Biochemist: The target is ureidoacrylate peracid hydrolase, or possibly one domain of it: MDGPSASDNYAGVFEGRLQPGQRPALLIVDVVAAYLTRGSPLFMDSAAAAKDSNRRLAEAARAASVPVVFTNVEYRPDGSDGGVFYRKAPVLKAFIQGSPLGAFPDDLAPRPGDRVFTKQYPSAFFATGLAAALHAEGVDTLLITGYSTSGCVRASALDAMQHGFVPLVVRDACADRHEAPHAANLFDLQAKYAEVISEAEAIAVIAACAPPA

The starting minibinder is: GLRAEVKRLLQRVPELLVEEKAAGHDVSRPYQIFRNAARDFRQDPNPDLADILRRLRKARQILEDMQ

Modelled complex:
């Protein structure tokens, strides 16, 4: 006999819902070669499908004048700016300056008008100026995508909520190296921090957004 | 079945939202109908598929009438 599911356990306690606001931005977290390249220590089988979802979302966002924001991870050649995270996850040496594994893929690279924030830590908001940039543009809602679901996506969605953005995590555009942490982090995100939505729902949000001010 | 038809409309309605917004129409009402139906389908462990289908068809019809 199985005990109650996590969903049954949370019933009546963690069931709050968030409504999208009027001015979304698309945040594409760390969709870079390291997760897409066979032989990379960070390679994920599911990364390619999530990248294709991101390509469609970015095309829709640009067509609708919804801001498109990319992040990537980059360290000094000696790793001196990597701090505790770099010591915890030595695989991050894949992201030293100049590494091809830190490059954006050709079919999902920043274009003129897109923003790029280079970071050294999991959250896109930590030490980057991202929150100030989004507030200056009147953004109230953040479509959050990218790699990995359990890592930088999870951390960025939490910080987005704390900075006052409605975080919409787009599950079809996120990937992780194993389904178990992927599913567990999406569960936690939905329960406590964000709304977890499909690519189709994200496209609808983009289509329905308010015109730029 | 009902589930397959719901899934088909969950893909089709956003395409119409994009098309009709690009044509200059106010898509706010069909968007809200779609958003609420899509959320209910995703979050309810036992969704009322007939009701969800009715709501998605309503959103589709509103958008098609804009054409």

Structural biologist: Every complex here is modelled, so structures and binding outcomes are predictions rather than measurements.

Biochemist: Would Q11S/F34L be a predicted step backward for this binder?

Structural biologist: Yes, a big one. In the starting binder's first helix, Gln11 grazes target Ala200; in its second, Phe34 lies against target Glu201 and Ala204. The mutant has no reliable placement. Losing the ring may matter, but the two mutations are confounded.

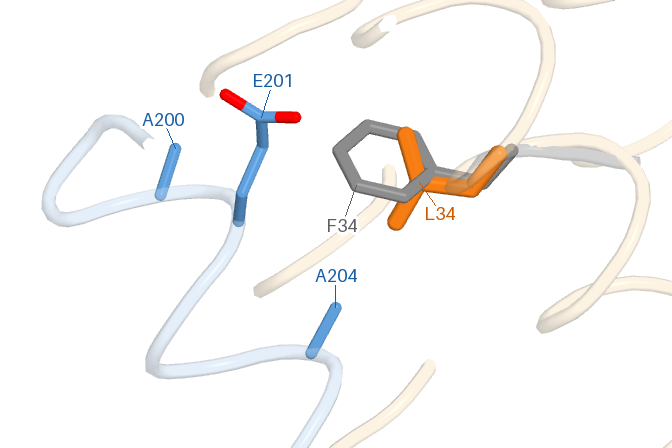
F34L overlaid on the earlier pose near target Ala200, Glu201 and Ala204, with the old side chain gray, the new orange and target residues blue. The close-ups each come from a single predicted structure, whose polar contacts are dashed; the text follows the consensus of the predictions, so the two can differ.

Biochemist: In the model, does R35W tighten or loosen the complex?

Structural biologist: It tightens it greatly. Arg35, in the binder's second helix, hydrogen-bonds to target Gln19 and touches Pro20. Tryptophan gives up that bond but spans target Pro20, Ile197 and Val205, a nonpolar patch that probably suits a broad ring better than a charge. R35W enters the baseline.

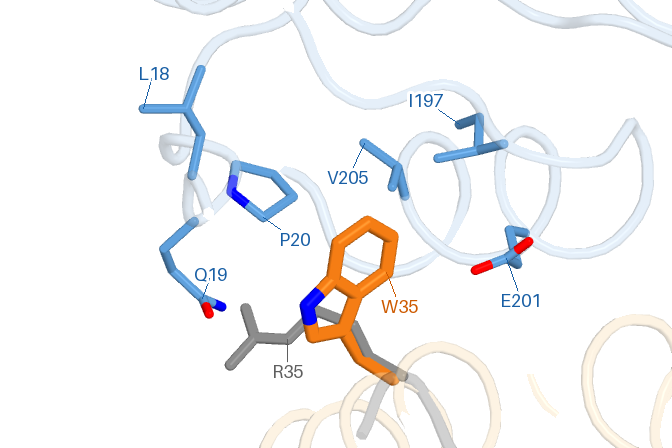
R35W beside target Gln19, Pro20, Ile197 and Val205.

Biochemist: With P14L/Y31Q, would you expect a stronger or weaker binder?

Structural biologist: Much weaker. Binder Pro14 meets target Ala200, Ile203 and Ala204, while binder Tyr31 covers Ala204, Val205 and Ala208 on the same target helix. The mutant docks unconvincingly. Polar glutamine may suit that surface poorly, or leucine may crowd it.

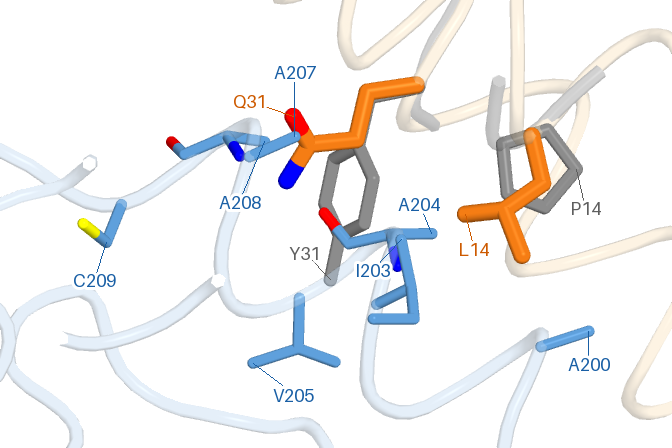
P14L/Y31Q overlaid on the earlier pose, along target Ala200, Ile203, Ala204, Val205 and Ala208.

Biochemist: Is R42K a step backward in the predictions?

Structural biologist: Yes, binding worsens sharply. Binder Arg42 forms salt bridges with target Glu195 and Glu201 and hydrogen-bonds to the Val196 backbone. Lysine loses the Glu195 bridge and the close fit against Val196, Ile197 and Glu201. Arginine's wide, flat tip apparently serves more partners at once.

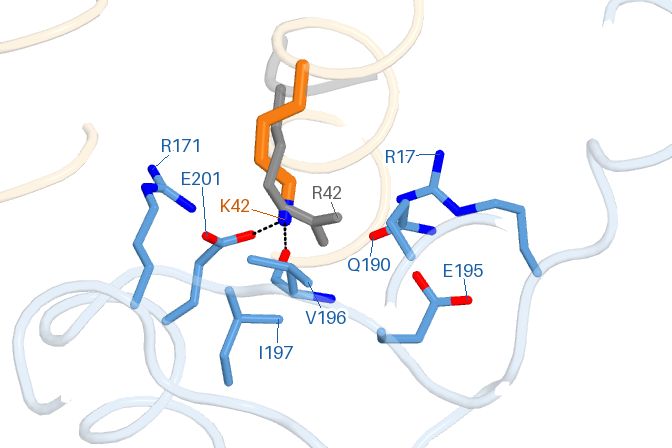
R42K among target Glu195, Val196, Ile197 and Glu201.

Biochemist: Does F34A tighten or loosen the modelled complex?

Structural biologist: It loosens it greatly. Binder Phe34 covers target Glu201 and Ala204, whereas alanine makes no lasting contact. This single mutation suggests that the ring's reach matters.

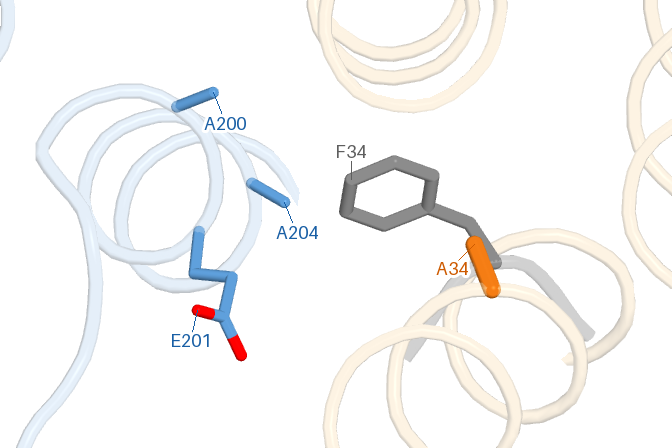
F34A opposite target Ala200, Glu201 and Ala204.

Biochemist: Would K21R give a stronger or weaker predicted binder?

Structural biologist: Stronger. Lys21, in the binder's first helix, hydrogen-bonds to the backbone of target Ala207 and Cys209, where the target helix ends. Arginine keeps those bonds and also rests against Cys209, which may explain the gain, although binder Gln43 loses some contact with target Arg17. K21R joins the baseline.

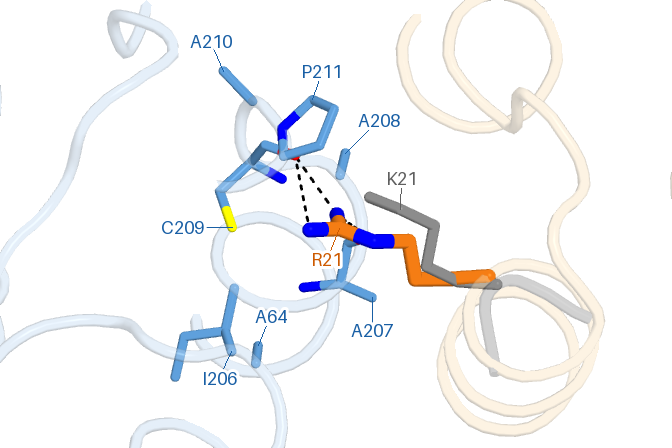
K21R near target Ala207, Ala208 and Cys209.

Biochemist: Would the model count Y31F/R39E as a step backward?

Structural biologist: No, a step forward. Binder Phe31 keeps tyrosine's contacts and adds target Pro20. Binder Glu39 removes a positive charge beside target Arg17, though it sits near negative Glu195. Elsewhere, binder Trp35 reaches target Leu168, and binder Asn36 and Gln43 hydrogen-bond to target Gln19 and Gln190 respectively, while binder Pro14 and Arg42 shed some contacts. Either mutation could be responsible, and both enter the baseline.

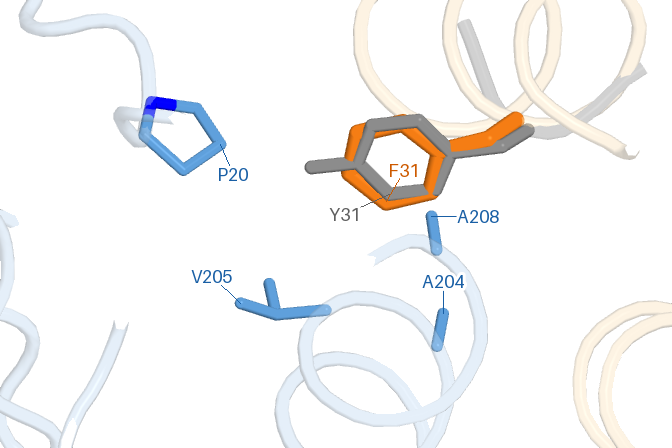
Y31F against target Pro20, Ala204, Val205 and Ala208.

Biochemist: Computationally, does Q43R tighten or loosen the complex?

Structural biologist: Neither; it comes out about the same. Binder Gln43 hydrogen-bonds to target Gln190. Arginine instead bonds to the backbone of target Glu15 and Gly16 and pairs with Glu195, but brings positive charge near Arg17. Binder Asp44 also loses its bridge to that arginine. Gains and losses plausibly cancel, and the baseline keeps Gln43.

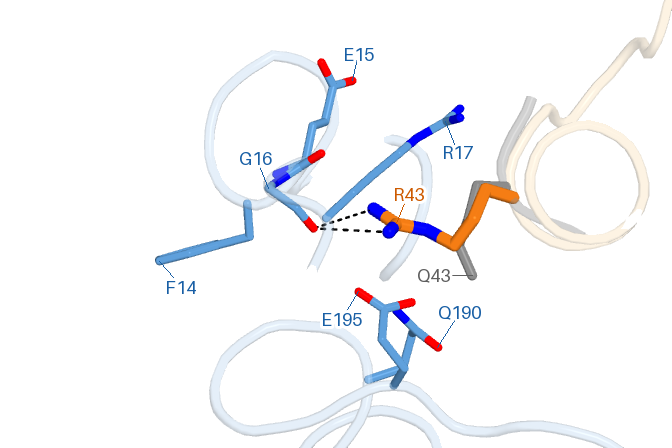
Q43R among target Glu15, Gly16, Arg17, Gln190 and Glu195.

Biochemist: Would you expect R21L/F31L to bind more strongly or more weakly?

Structural biologist: Far more weakly, with no dependable docking. Leucine cannot make binder Arg21's side-chain bonds to the target backbone, and it offers less surface than binder Phe31 to target Pro20 and its neighbors. Either loss could contribute.

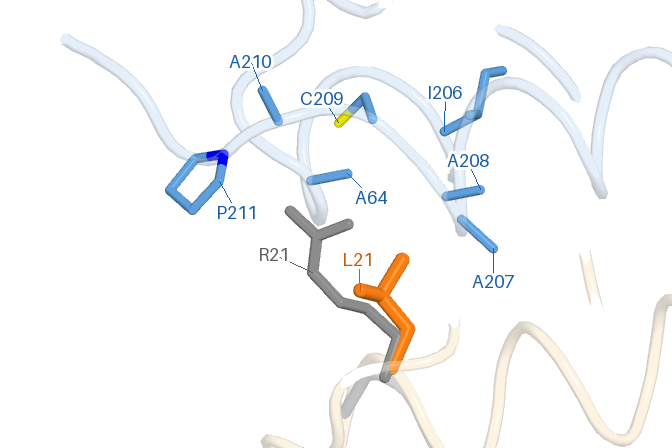
R21L overlaid on the earlier pose near target Ala207 and Cys209.

Biochemist: Is V18Y predicted to be a step backward?

Structural biologist: Yes, binding worsens. Val18, in the binder's first helix, only brushes target Ile203 and Ala207. Tyrosine leans on both and reaches target Ala60, hydrogen-bonding to its backbone. These added contacts don't explain the decline.

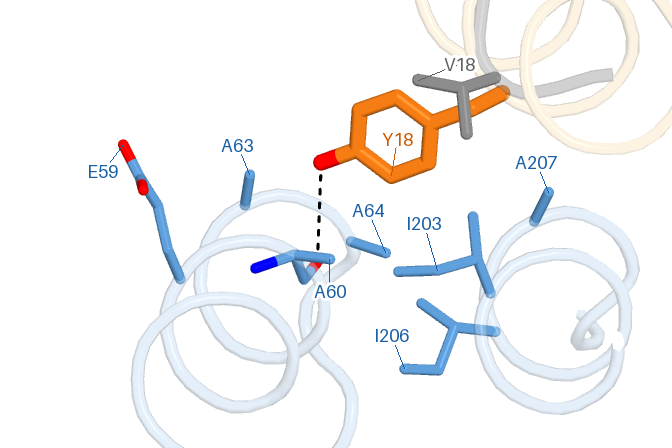
V18Y beside target Ala60, Ile203 and Ala207.

Biochemist: In the model, does Q11W tighten or loosen the complex?

Structural biologist: It loosens it. Tryptophan turns binder Gln11's glancing contact with target Ala200 into a fuller one, but finds no other partner. Binder Arg42 also ends up near target Arg171, so repulsion might contribute.

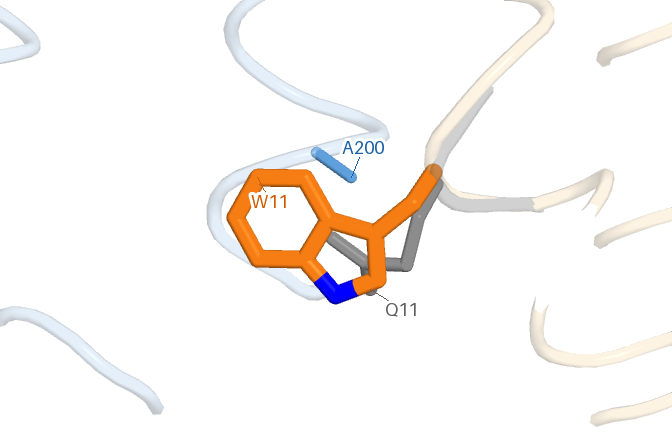
Q11W next to target Ala200.

Biochemist: Does F31M/N36S make a stronger or weaker predicted binder?

Structural biologist: Weaker. Binder Met31 still touches target Ala204, Val205 and Ala208, but misses Pro20, which the ring reaches. Binder Ser36 lacks asparagine's hydrogen bond to target Gln19, and binder Gln32 loses its bond there too. Both mutations seem to thin the grip on that loop, but their shares are unknown.

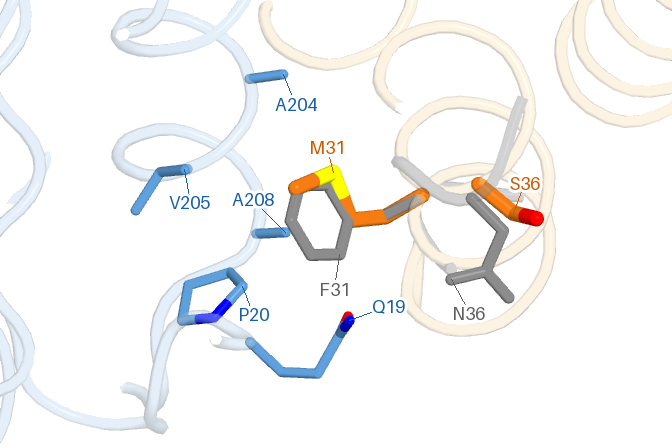
F31M/N36S facing target Gln19, Pro20, Ala204, Val205 and Ala208.

Biochemist: Would W35V/E39L be a step backward in the model?

Structural biologist: Yes, a large one, leaving the binder's position uncertain. Valine is probably too small to cover target Pro20, Leu168, Ile197 and Val205 as binder Trp35 does. Leucine at binder position 39 also puts a nonpolar group near charged target Arg17 and Glu195, so neither mutation takes sole blame.

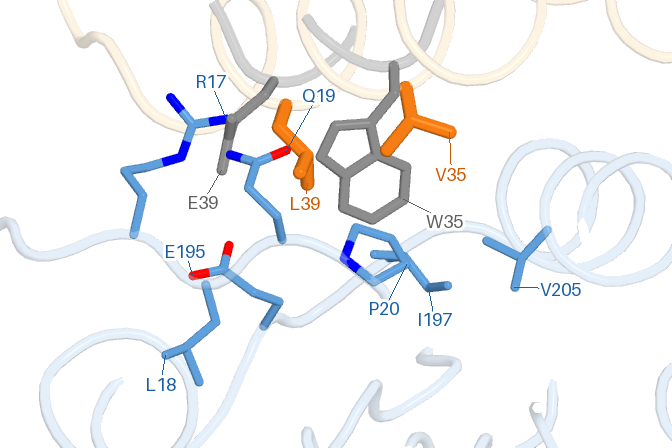
W35V/E39L near target Arg17, Pro20, Glu195, Ile197 and Val205.

Biochemist: Does A38H tighten or loosen the computed complex?

Structural biologist: It loosens it markedly. Alanine and histidine at this second-helix position both touch target Glu201. With histidine, however, binder Arg42 no longer lies against Glu201 and sits near target Arg171. The bulkier ring may be crowding that arginine.

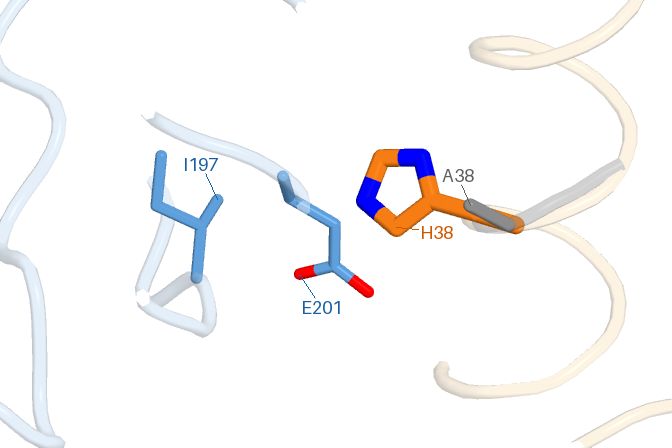
A38H beside target Ile197 and Glu201.

Biochemist: With R21I, is the predicted binder stronger or weaker?

Structural biologist: Much weaker, with no credible binding arrangement. Isoleucine's short, nonpolar side chain cannot replace binder Arg21's bonds to target Ala207 and Cys209. As the only mutation here, it suggests this position needs a long hydrogen-bond donor.

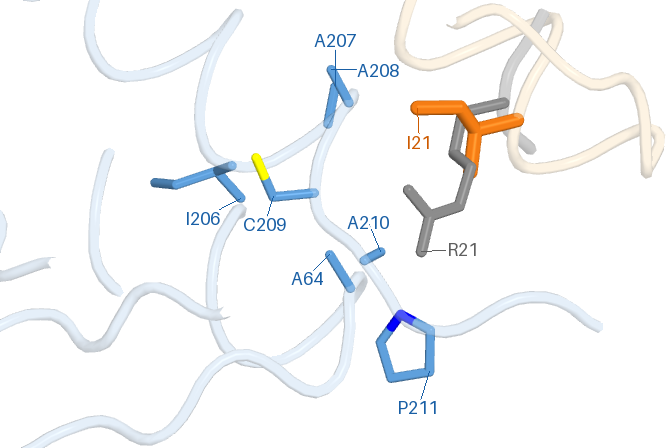
R21I near target Ala207, Ala208 and Cys209.

Biochemist: Would R21S/F31P be a predicted step backward?

Structural biologist: Yes, a severe one, and the model cannot place it reliably. Serine is probably too short to reach the target backbone as binder Arg21 does. Proline removes binder Phe31's ring and may distort the second helix. Their effects cannot be separated.

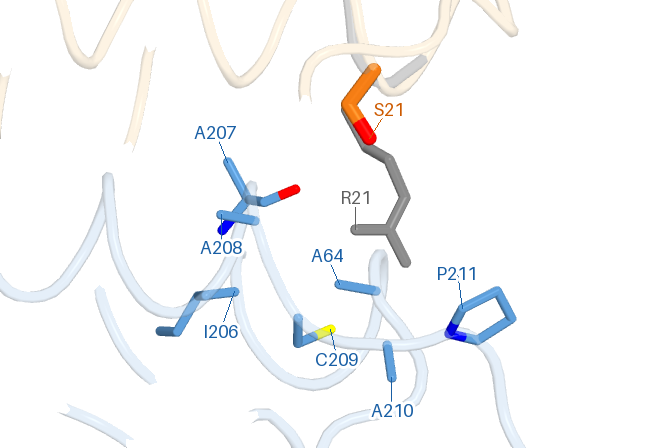
R21S overlaid on the earlier pose near target Ala207 and Cys209.

Biochemist: Which design comes out best overall?

Structural biologist: The one carrying K21R/Y31F/R35W/R39E, predicted to bind far better than the start, with a confidently modelled interface: GLRAEVKRLLQRVPELLVEERAAGHDVSRPFQIFWNAAEDFRQDPNPDLADILRRLRKARQILEDMQ

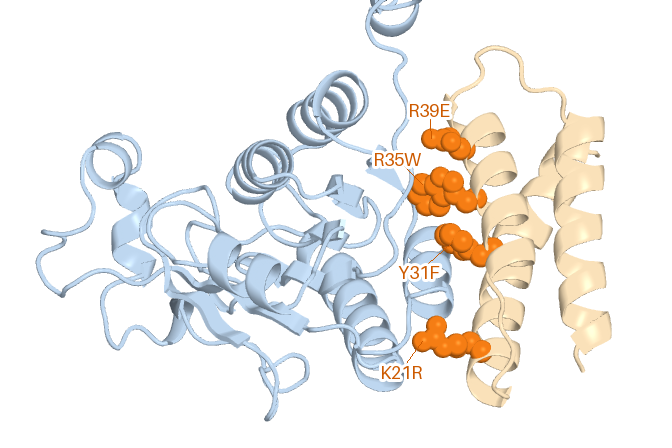
The final complex, with the target pale blue, the binder pale orange and the side chains that differ from the start as orange spheres.

Biochemist: What does this target want from a binder?

Structural biologist: The predictions favor aromatic rings along the binder's second helix: Trp35 over target Pro20, Leu168, Ile197 and Val205, Phe34 against target Glu201 and Ala204, and Phe31 between target Pro20 and Ala208. Arginines flank this core, with binder Arg21 bonding to the backbone at the target helix's end and binder Arg42 bridging target Glu195 and Glu201. Binder Glu39 near target Arg17 is also favored, though its benefit is inseparable from Phe31's.

On the binder, the predictions argue against shrinking the rings, shortening the side chain at 21, using lysine at 42, or putting bulky rings at 11, 18 or 38. Extra contact alone does not ensure better predicted binding.